# Mutating a minibinder against a barrier-to-autointegration factor-like protein

The target is a barrier-to-autointegration factor-like protein from the nasuta subgroup.

Target sequence: MNRDYPSTSQKQRDFMEPMGDKLVTRLPGIGETLGDRMTNAGYQKASQVLGQYLAVDQNRQEFGHFMKDTCNANTKQSSDCYNGLKEWTREFL

Starting binder sequence: SYEEIREKIRKIIEEEIPKALKESGLSKREVKYIAFMIIVEFHDEVMKIESEEERKKAMEELKKALEEIRNLQ

Backbone model:
Amino acid sequence: MNRDYPSTSQKQRDFMEPMGDKLVTRLPGIGETLGDRMTNAGYQKASQVLGQYLAVDQNRQEFGHFMKDTCNANTKQSSDCYNGLKEWTREFL
Amino acid sequence: SYEEIREKIRKIIEEEIPKALKESGLSKREVKYIAFMIIVEFHDEVMKIESEEERKKAMEELKKALEEIRNLQ
Repeated sequence: MNRDYPSTSQKQRDFMEPMGDKLVTRLPGIGETLGDRMTNAGYQKASQVLGQYLAVDQNRQEFGHFMKDTCNANTKQSSDCYNGLKEWTREFL
Repeated sequence: SYEEIREKIRKIIEEEIPKALKESGLSKREVKYIAFMIIVEFHDEVMKIESEEERKKAMEELKKALEEIRNLQ
């Protein structure tokens, strides 16, 4: 196992704690560029993106549309974010 | 405390959501989004409850609220 390699799995593990006031850039799939776009659209906190994930009834396609429309996320970025939120809600909700 | 969380949840589910759906001009999706954000914020308060027994009860109430919001017509 390569413990020196940061990975999507590491960002997901770091995200697996109570939501709090985490910024959107803490979400898997959302880096500084997408985070800036999300913030400009009114989604500065990860909890706000979680709210939208729940509001679309956890529908992957509708969440993907939200991500594309809001911050121009590609399919990979949207999927990573969706899976991150799915894992979070499974663990904490 | 558990009782405070339960009452906050009750007001959201029984008073605020019905009022918003009837009076606010917001769509059902917008009302659900706002309600989910509020309930998620209560999760942080629940995790701060020191009594394990009270925390479990509050978490159960929170989960029930999320399901009710999900099932809004």

All structures and effects described here are computed predictions, not measurements, and real binding may differ.

## Round 1: M37L

Incorporating M37L is predicted to boost affinity greatly. Position 37 lies in the binder's second helix, where methionine and leucine both rest against target Q48. Since the partner is unchanged, the contacts alone do not explain the gain. Leucine is less flexible than methionine and may give up less freedom on settling into place. The M37L variant becomes the parent sequence.

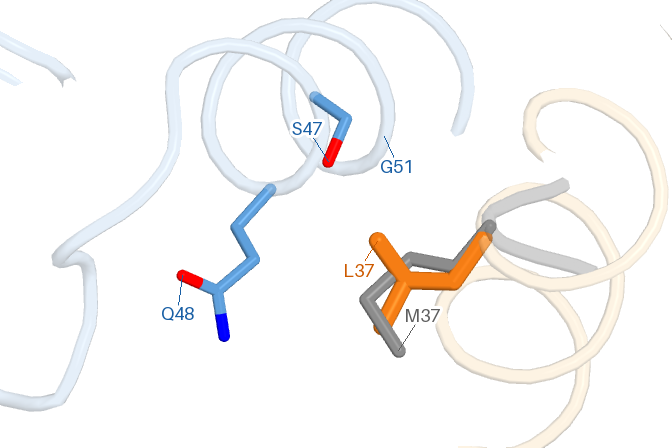
Binder mutation M37L beside target S47, Q48 and G51, with the old side chain in gray, the new one in orange and target residues in blue. Throughout, dashed lines are the polar contacts of just the one model drawn; the text goes by what most predictions agree on, which may be fewer bonds.

## Round 2: F36L

F36L has a large predicted consequence for complex formation: a loss. In the parent, F36 of the second helix lies against target L54 and A55, whereas the variant cannot be placed reliably on the target. Leucine is also hydrophobic, so this patch probably needs the size or flat shape of a ring as well. The parent keeps F36.

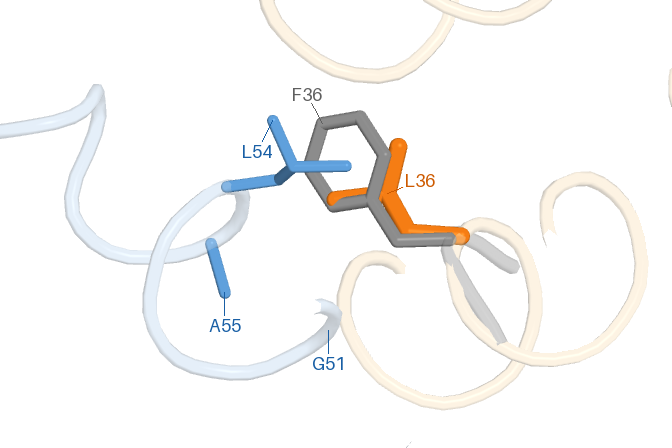
Binder mutation F36L with target G51, L54 and A55.

## Round 3: M47A

M47A in the binder, when compared with the parent sequence, produces much looser predicted binding. M47 reaches from the second helix to target P18, which the short alanine only grazes. Elsewhere, the salt bridge to target D57 passes from binder R70 to binder K32. The likely cost is the loss of nonpolar contact with the proline ring, and methionine stays.

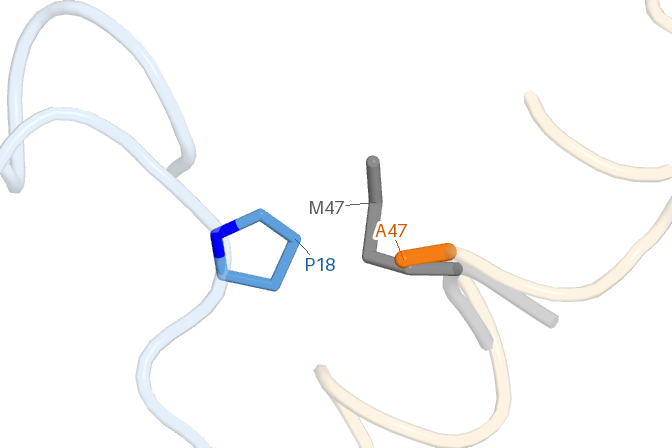
Binder mutation M47A with target P18.

## Round 4: L37Y and K63P

The variant carrying L37Y and K63P is expected to bind the target far worse. In the parent, L37 meets target Q48, and K63, in the third helix, just brushes target L93. The variant has no dependable bound arrangement. Tyrosine may crowd the interface, and proline, which lacks a backbone amide hydrogen, may disrupt the helix. Their effects cannot be separated here, and both mutations are dropped.

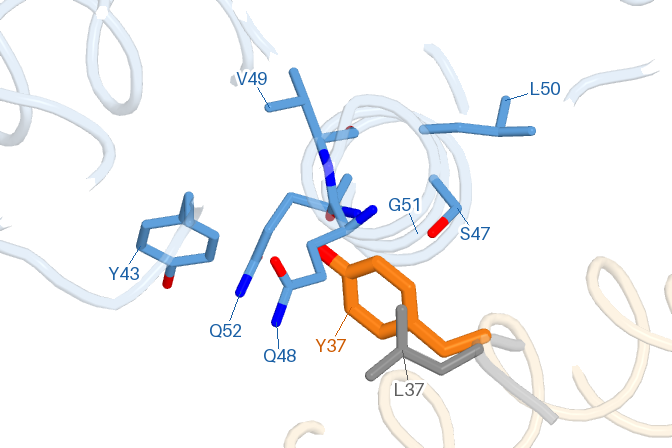
Binder mutation L37Y, overlaid on the parent's pose, with target Y43 and S47 through Q52.

## Round 5: Y33Q and H43R

Incorporating Y33Q and H43R is predicted to reduce affinity sharply. Both remove rings from the second helix. Binder Y33 covers target G51 and Q52, while binder H43 nestles against target W88, F92 and L93 and hydrogen bonds to the F92 backbone. With both replaced, the binder's placement becomes uncertain. Flexible polar chains may be poor substitutes for these rings, although either mutation could be responsible. Neither is kept.

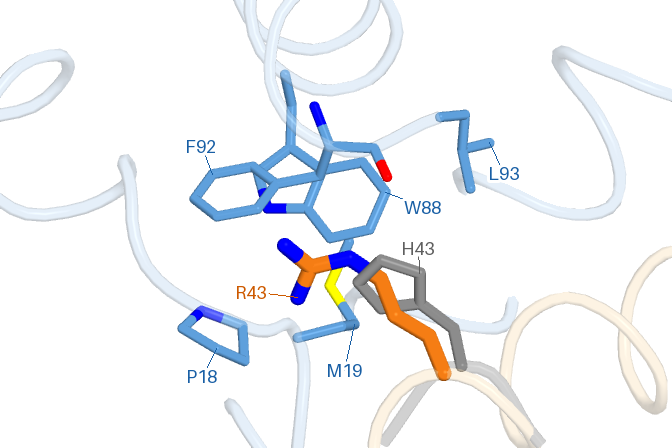
Binder mutation H43R, overlaid on the parent's pose, with target P18, M19, W88, F92 and L93.

## Round 6: K63N

For K63N, the predicted consequence for complex formation is a large loss. Binder K63 makes only glancing contact with target L93, yet the variant yields no convincing complex, so the contacts do not account for the result. Asparagine favors helices less than lysine does and may unsettle the third helix, as proline might have in round 4. K63 is retained.

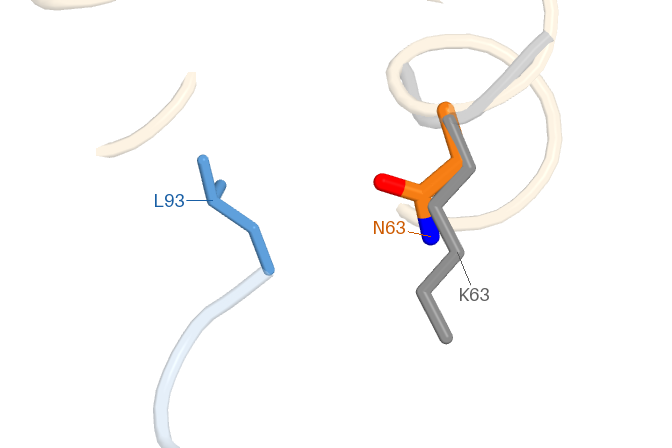
Binder mutation K63N, overlaid on the parent's pose, with target L93.

## Round 7: Y33L

Compared with the parent sequence, Y33L produces much looser modelled binding. Binder Y33 lies over target G51 and Q52, and with leucine there the binder finds no well-defined position. Glycine has no side chain and leaves a flat stretch on the target helix, which a ring may cover better than a branched chain can. The parent is unchanged.

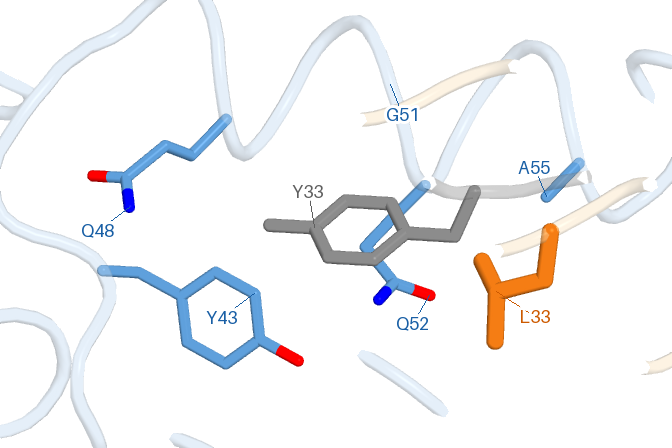
Binder mutation Y33L with target Y43, Q48, G51, Q52 and A55.

## Round 8: F36L and K63R

The variant with F36L and K63R is predicted to bind the target far worse. It alters the ring facing target L54 and A55 and the lysine near target L93, and no trustworthy complex emerges. F36L alone causes a large predicted loss, so this round says little about arginine at binder position 63. Both mutations are discarded.

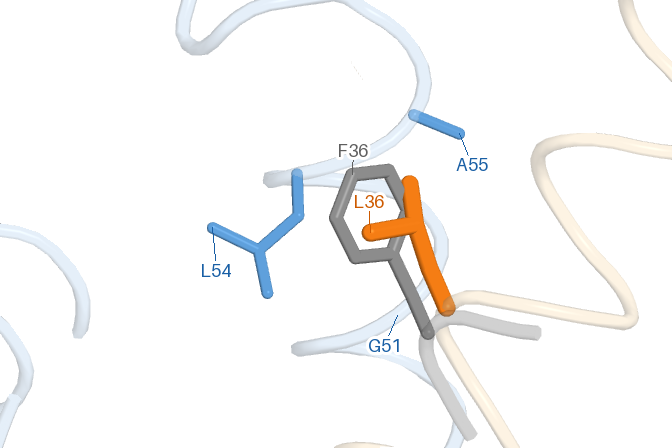
The binder's F36L mutation beside target G51, L54 and A55.

## Round 9: F36L and M47L

Incorporating F36L and M47L is expected to reduce affinity greatly. In the parent, F36 contacts target L54 and A55, and M47 contacts target P18. The variant's orientation is too uncertain to assign new contacts. Again F36L is enough to explain the outcome, leaving open whether leucine could serve at binder position 47. Neither mutation is carried forward.

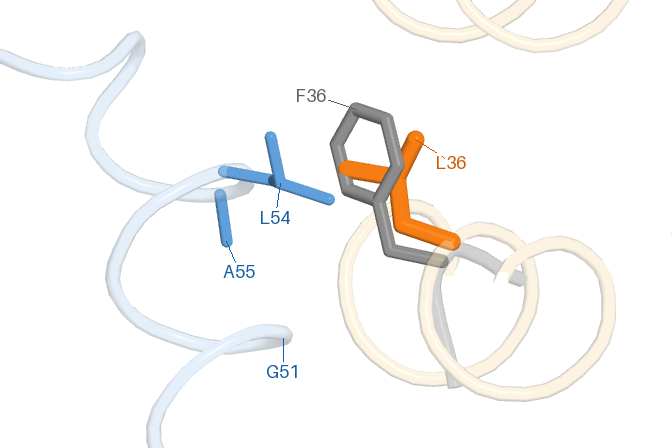
Binder mutation F36L, overlaid on the parent's pose, with target G51, L54 and A55.

## Round 10: F36M

The computed consequence of F36M for complex formation is a large loss. The parent's fit against target L54 and A55 gives way to a poorly defined complex. Methionine is longer and more adaptable than leucine, which suggests that nonpolar reach cannot replace a rigid aromatic face. F36 stays in the parent.

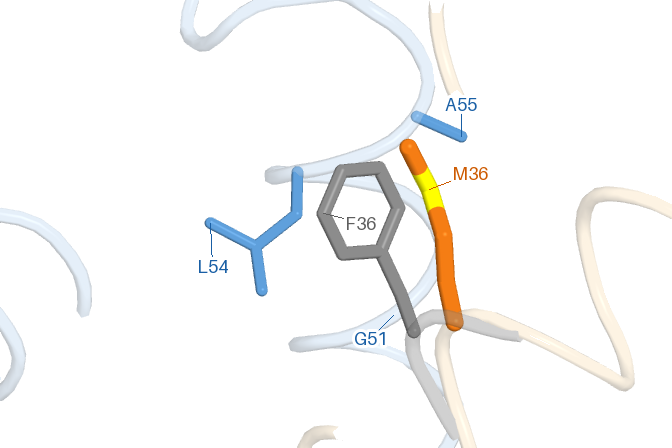
Binder mutation F36M with target G51, L54 and A55.

## Round 11: F36G

F36G in the binder, when compared with the parent sequence, produces far looser predicted binding. Glycine offers no side chain to target L54 and A55, and the variant has no reliable placement. Its flexible backbone may also weaken the second helix, although the leucine and methionine variants suggest that losing the ring is damaging enough. The mutation is rejected.

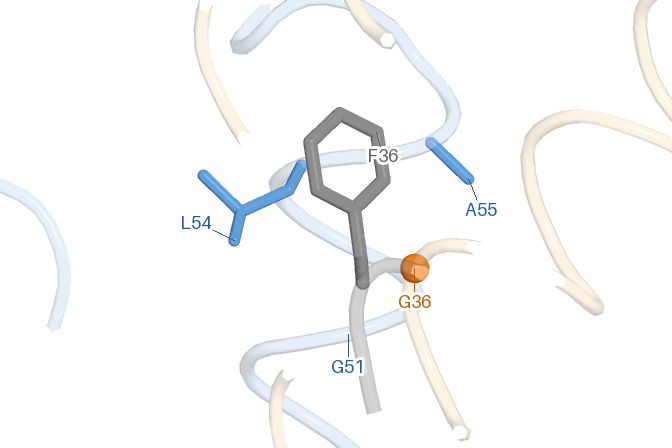
Binder mutation F36G with target G51, L54 and A55.

## Round 12: L62I

The L62I variant is predicted to bind the target better. L62, in the binder's third helix, only skims target L93, and isoleucine makes no consistent target contact, so the contacts do not explain the improvement. The differently branched side chain may adjust how the binder's own helices fit together. L62I joins M37L in the parent sequence.

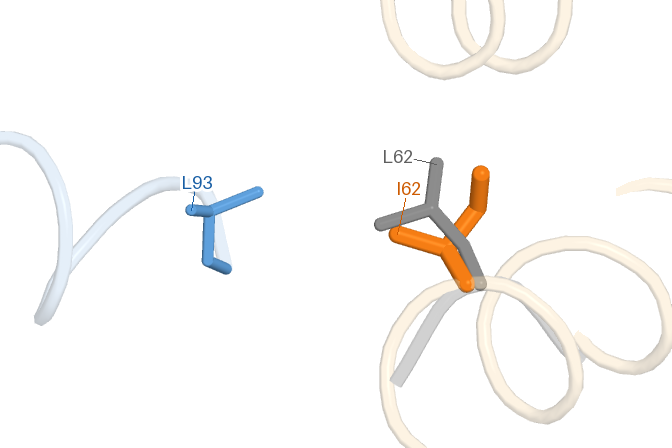
Binder mutation L62I with target L93.

## Round 13: F36Y and V40L

Incorporating F36Y and V40L is predicted to boost affinity. Binder Y36 preserves an aromatic ring against target L54 and A55, unlike the earlier replacements at this position. One turn along the second helix, V40 contacts target L50, while the longer L40 reaches target L54 as well. Binder M47 also regains a hold on target P18 that is not steady in the current parent, and binder K32 takes over the salt bridge to target D57 as binder R70 loses that contact.

Fuller coverage of the hydrophobic patch is a plausible reason for the gain, but neither mutation is tested alone, so the credit belongs to the pair. Both enter the parent sequence.

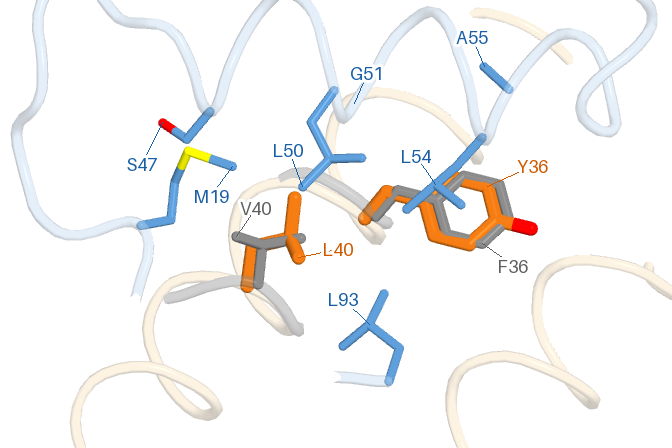
Binder mutations F36Y and V40L with target M19, S47, L50, G51, L54, A55 and L93.

## Round 14: L72I

For L72I, the predicted consequence for complex formation is essentially no difference. Position 72 sits in a loop at the binder's C-terminal end, and neither side chain stays in contact with the target. A conservative exchange outside the interface presumably has little to disturb. The parent keeps L72.

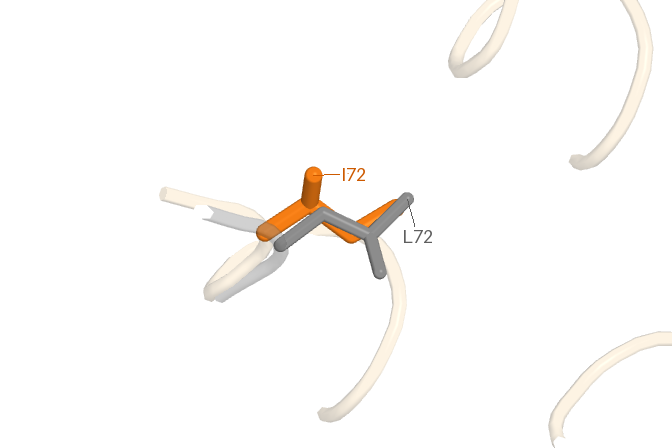
Binder mutation L72I, with no target residue near enough to be drawn.

## Round 15: E60K

Compared with the parent sequence, E60K produces roughly equivalent predicted binding. The mutation reverses a charge on the binder's third helix, but neither glutamate nor lysine has a lasting partner on the target. Both suit a helix, which probably helps explain the tolerance. E60 is retained.

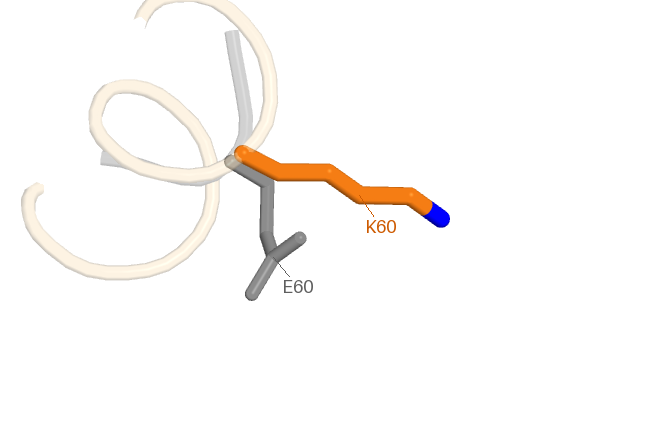
Binder mutation E60K, with no target residue close enough to show.

## Round 16: K32R and Y33L

The variant with K32R and Y33L is expected to bind the target worse. On the second helix, R32 maintains the salt bridge that K32 makes with target D57. Binder L33 still meets target G51 and Q52 and adds A55, but binder L37 loses its contact with target Q48.

Round 7 makes Y33L the likelier cause, although K32R is never tested alone. The predicted penalty is milder this time, perhaps because the improved parent holds the complex together better. Neither mutation is kept.

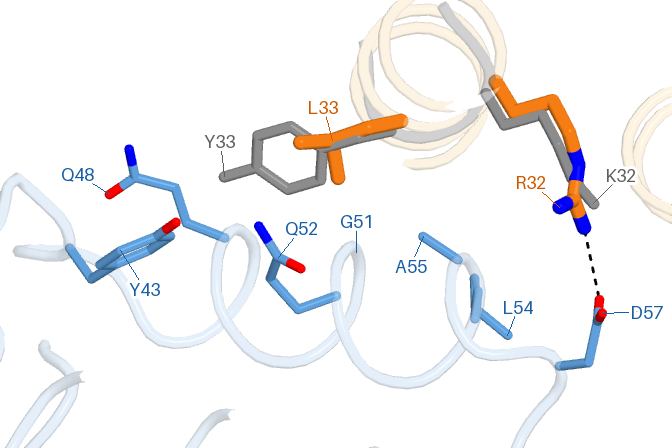
Binder mutations K32R and Y33L with target Y43, Q48, G51, Q52, L54, A55 and D57.

## The final design

The best design comes from round 13 and carries F36Y, M37L, V40L and L62I. Its interface is modelled with confidence, and it is predicted to bind far better than the starting sequence.

Final binder sequence: SYEEIREKIRKIIEEEIPKALKESGLSKREVKYIAYLIILEFHDEVMKIESEEERKKAMEEIKKALEEIRNLQ

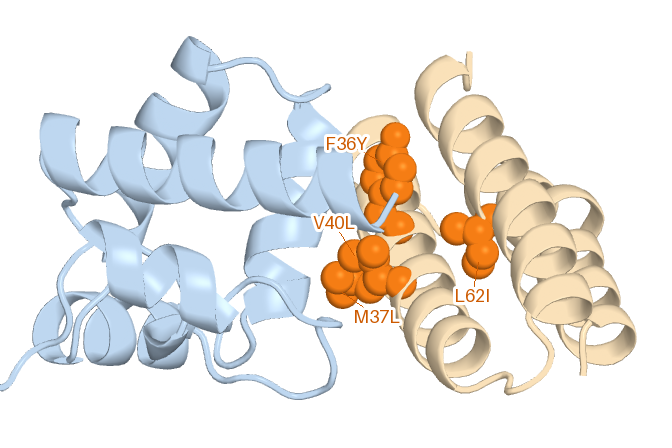
The whole final complex, with the target in pale blue, the binder in pale orange and the side chains that differ from the start as orange spheres.

## What this target wants from a binder

The predictions favor an interface carried by the binder's second helix, with aromatic rings at positions 33 and 36. Tyrosine at 33 covers target G51 and Q52, and phenylalanine or tyrosine at 36 covers target L54 and A55. Leucine is preferred to methionine at binder position 37, against target Q48. Leucine at 40, favored in combination with Y36, spans target L50 and L54, and a long nonpolar side chain at 47 reaches target P18.

Around these positions, binder H43 lies against target W88 and L93 and hydrogen bonds to the F92 backbone, binder D44 hydrogen bonds to the backbone of target G20, and a positive charge at binder position 32 pairs with target D57. Binder R29 and L66 rest on target A55 and L93, respectively. No round isolates the value of these contacts.

The predictions argue against nonaromatic replacements at binder positions 33 and 36, alanine at 47, and poor helix formers such as asparagine at 63. They favor isoleucine over leucine at 62, so even positions that scarcely meet the target deserve attention.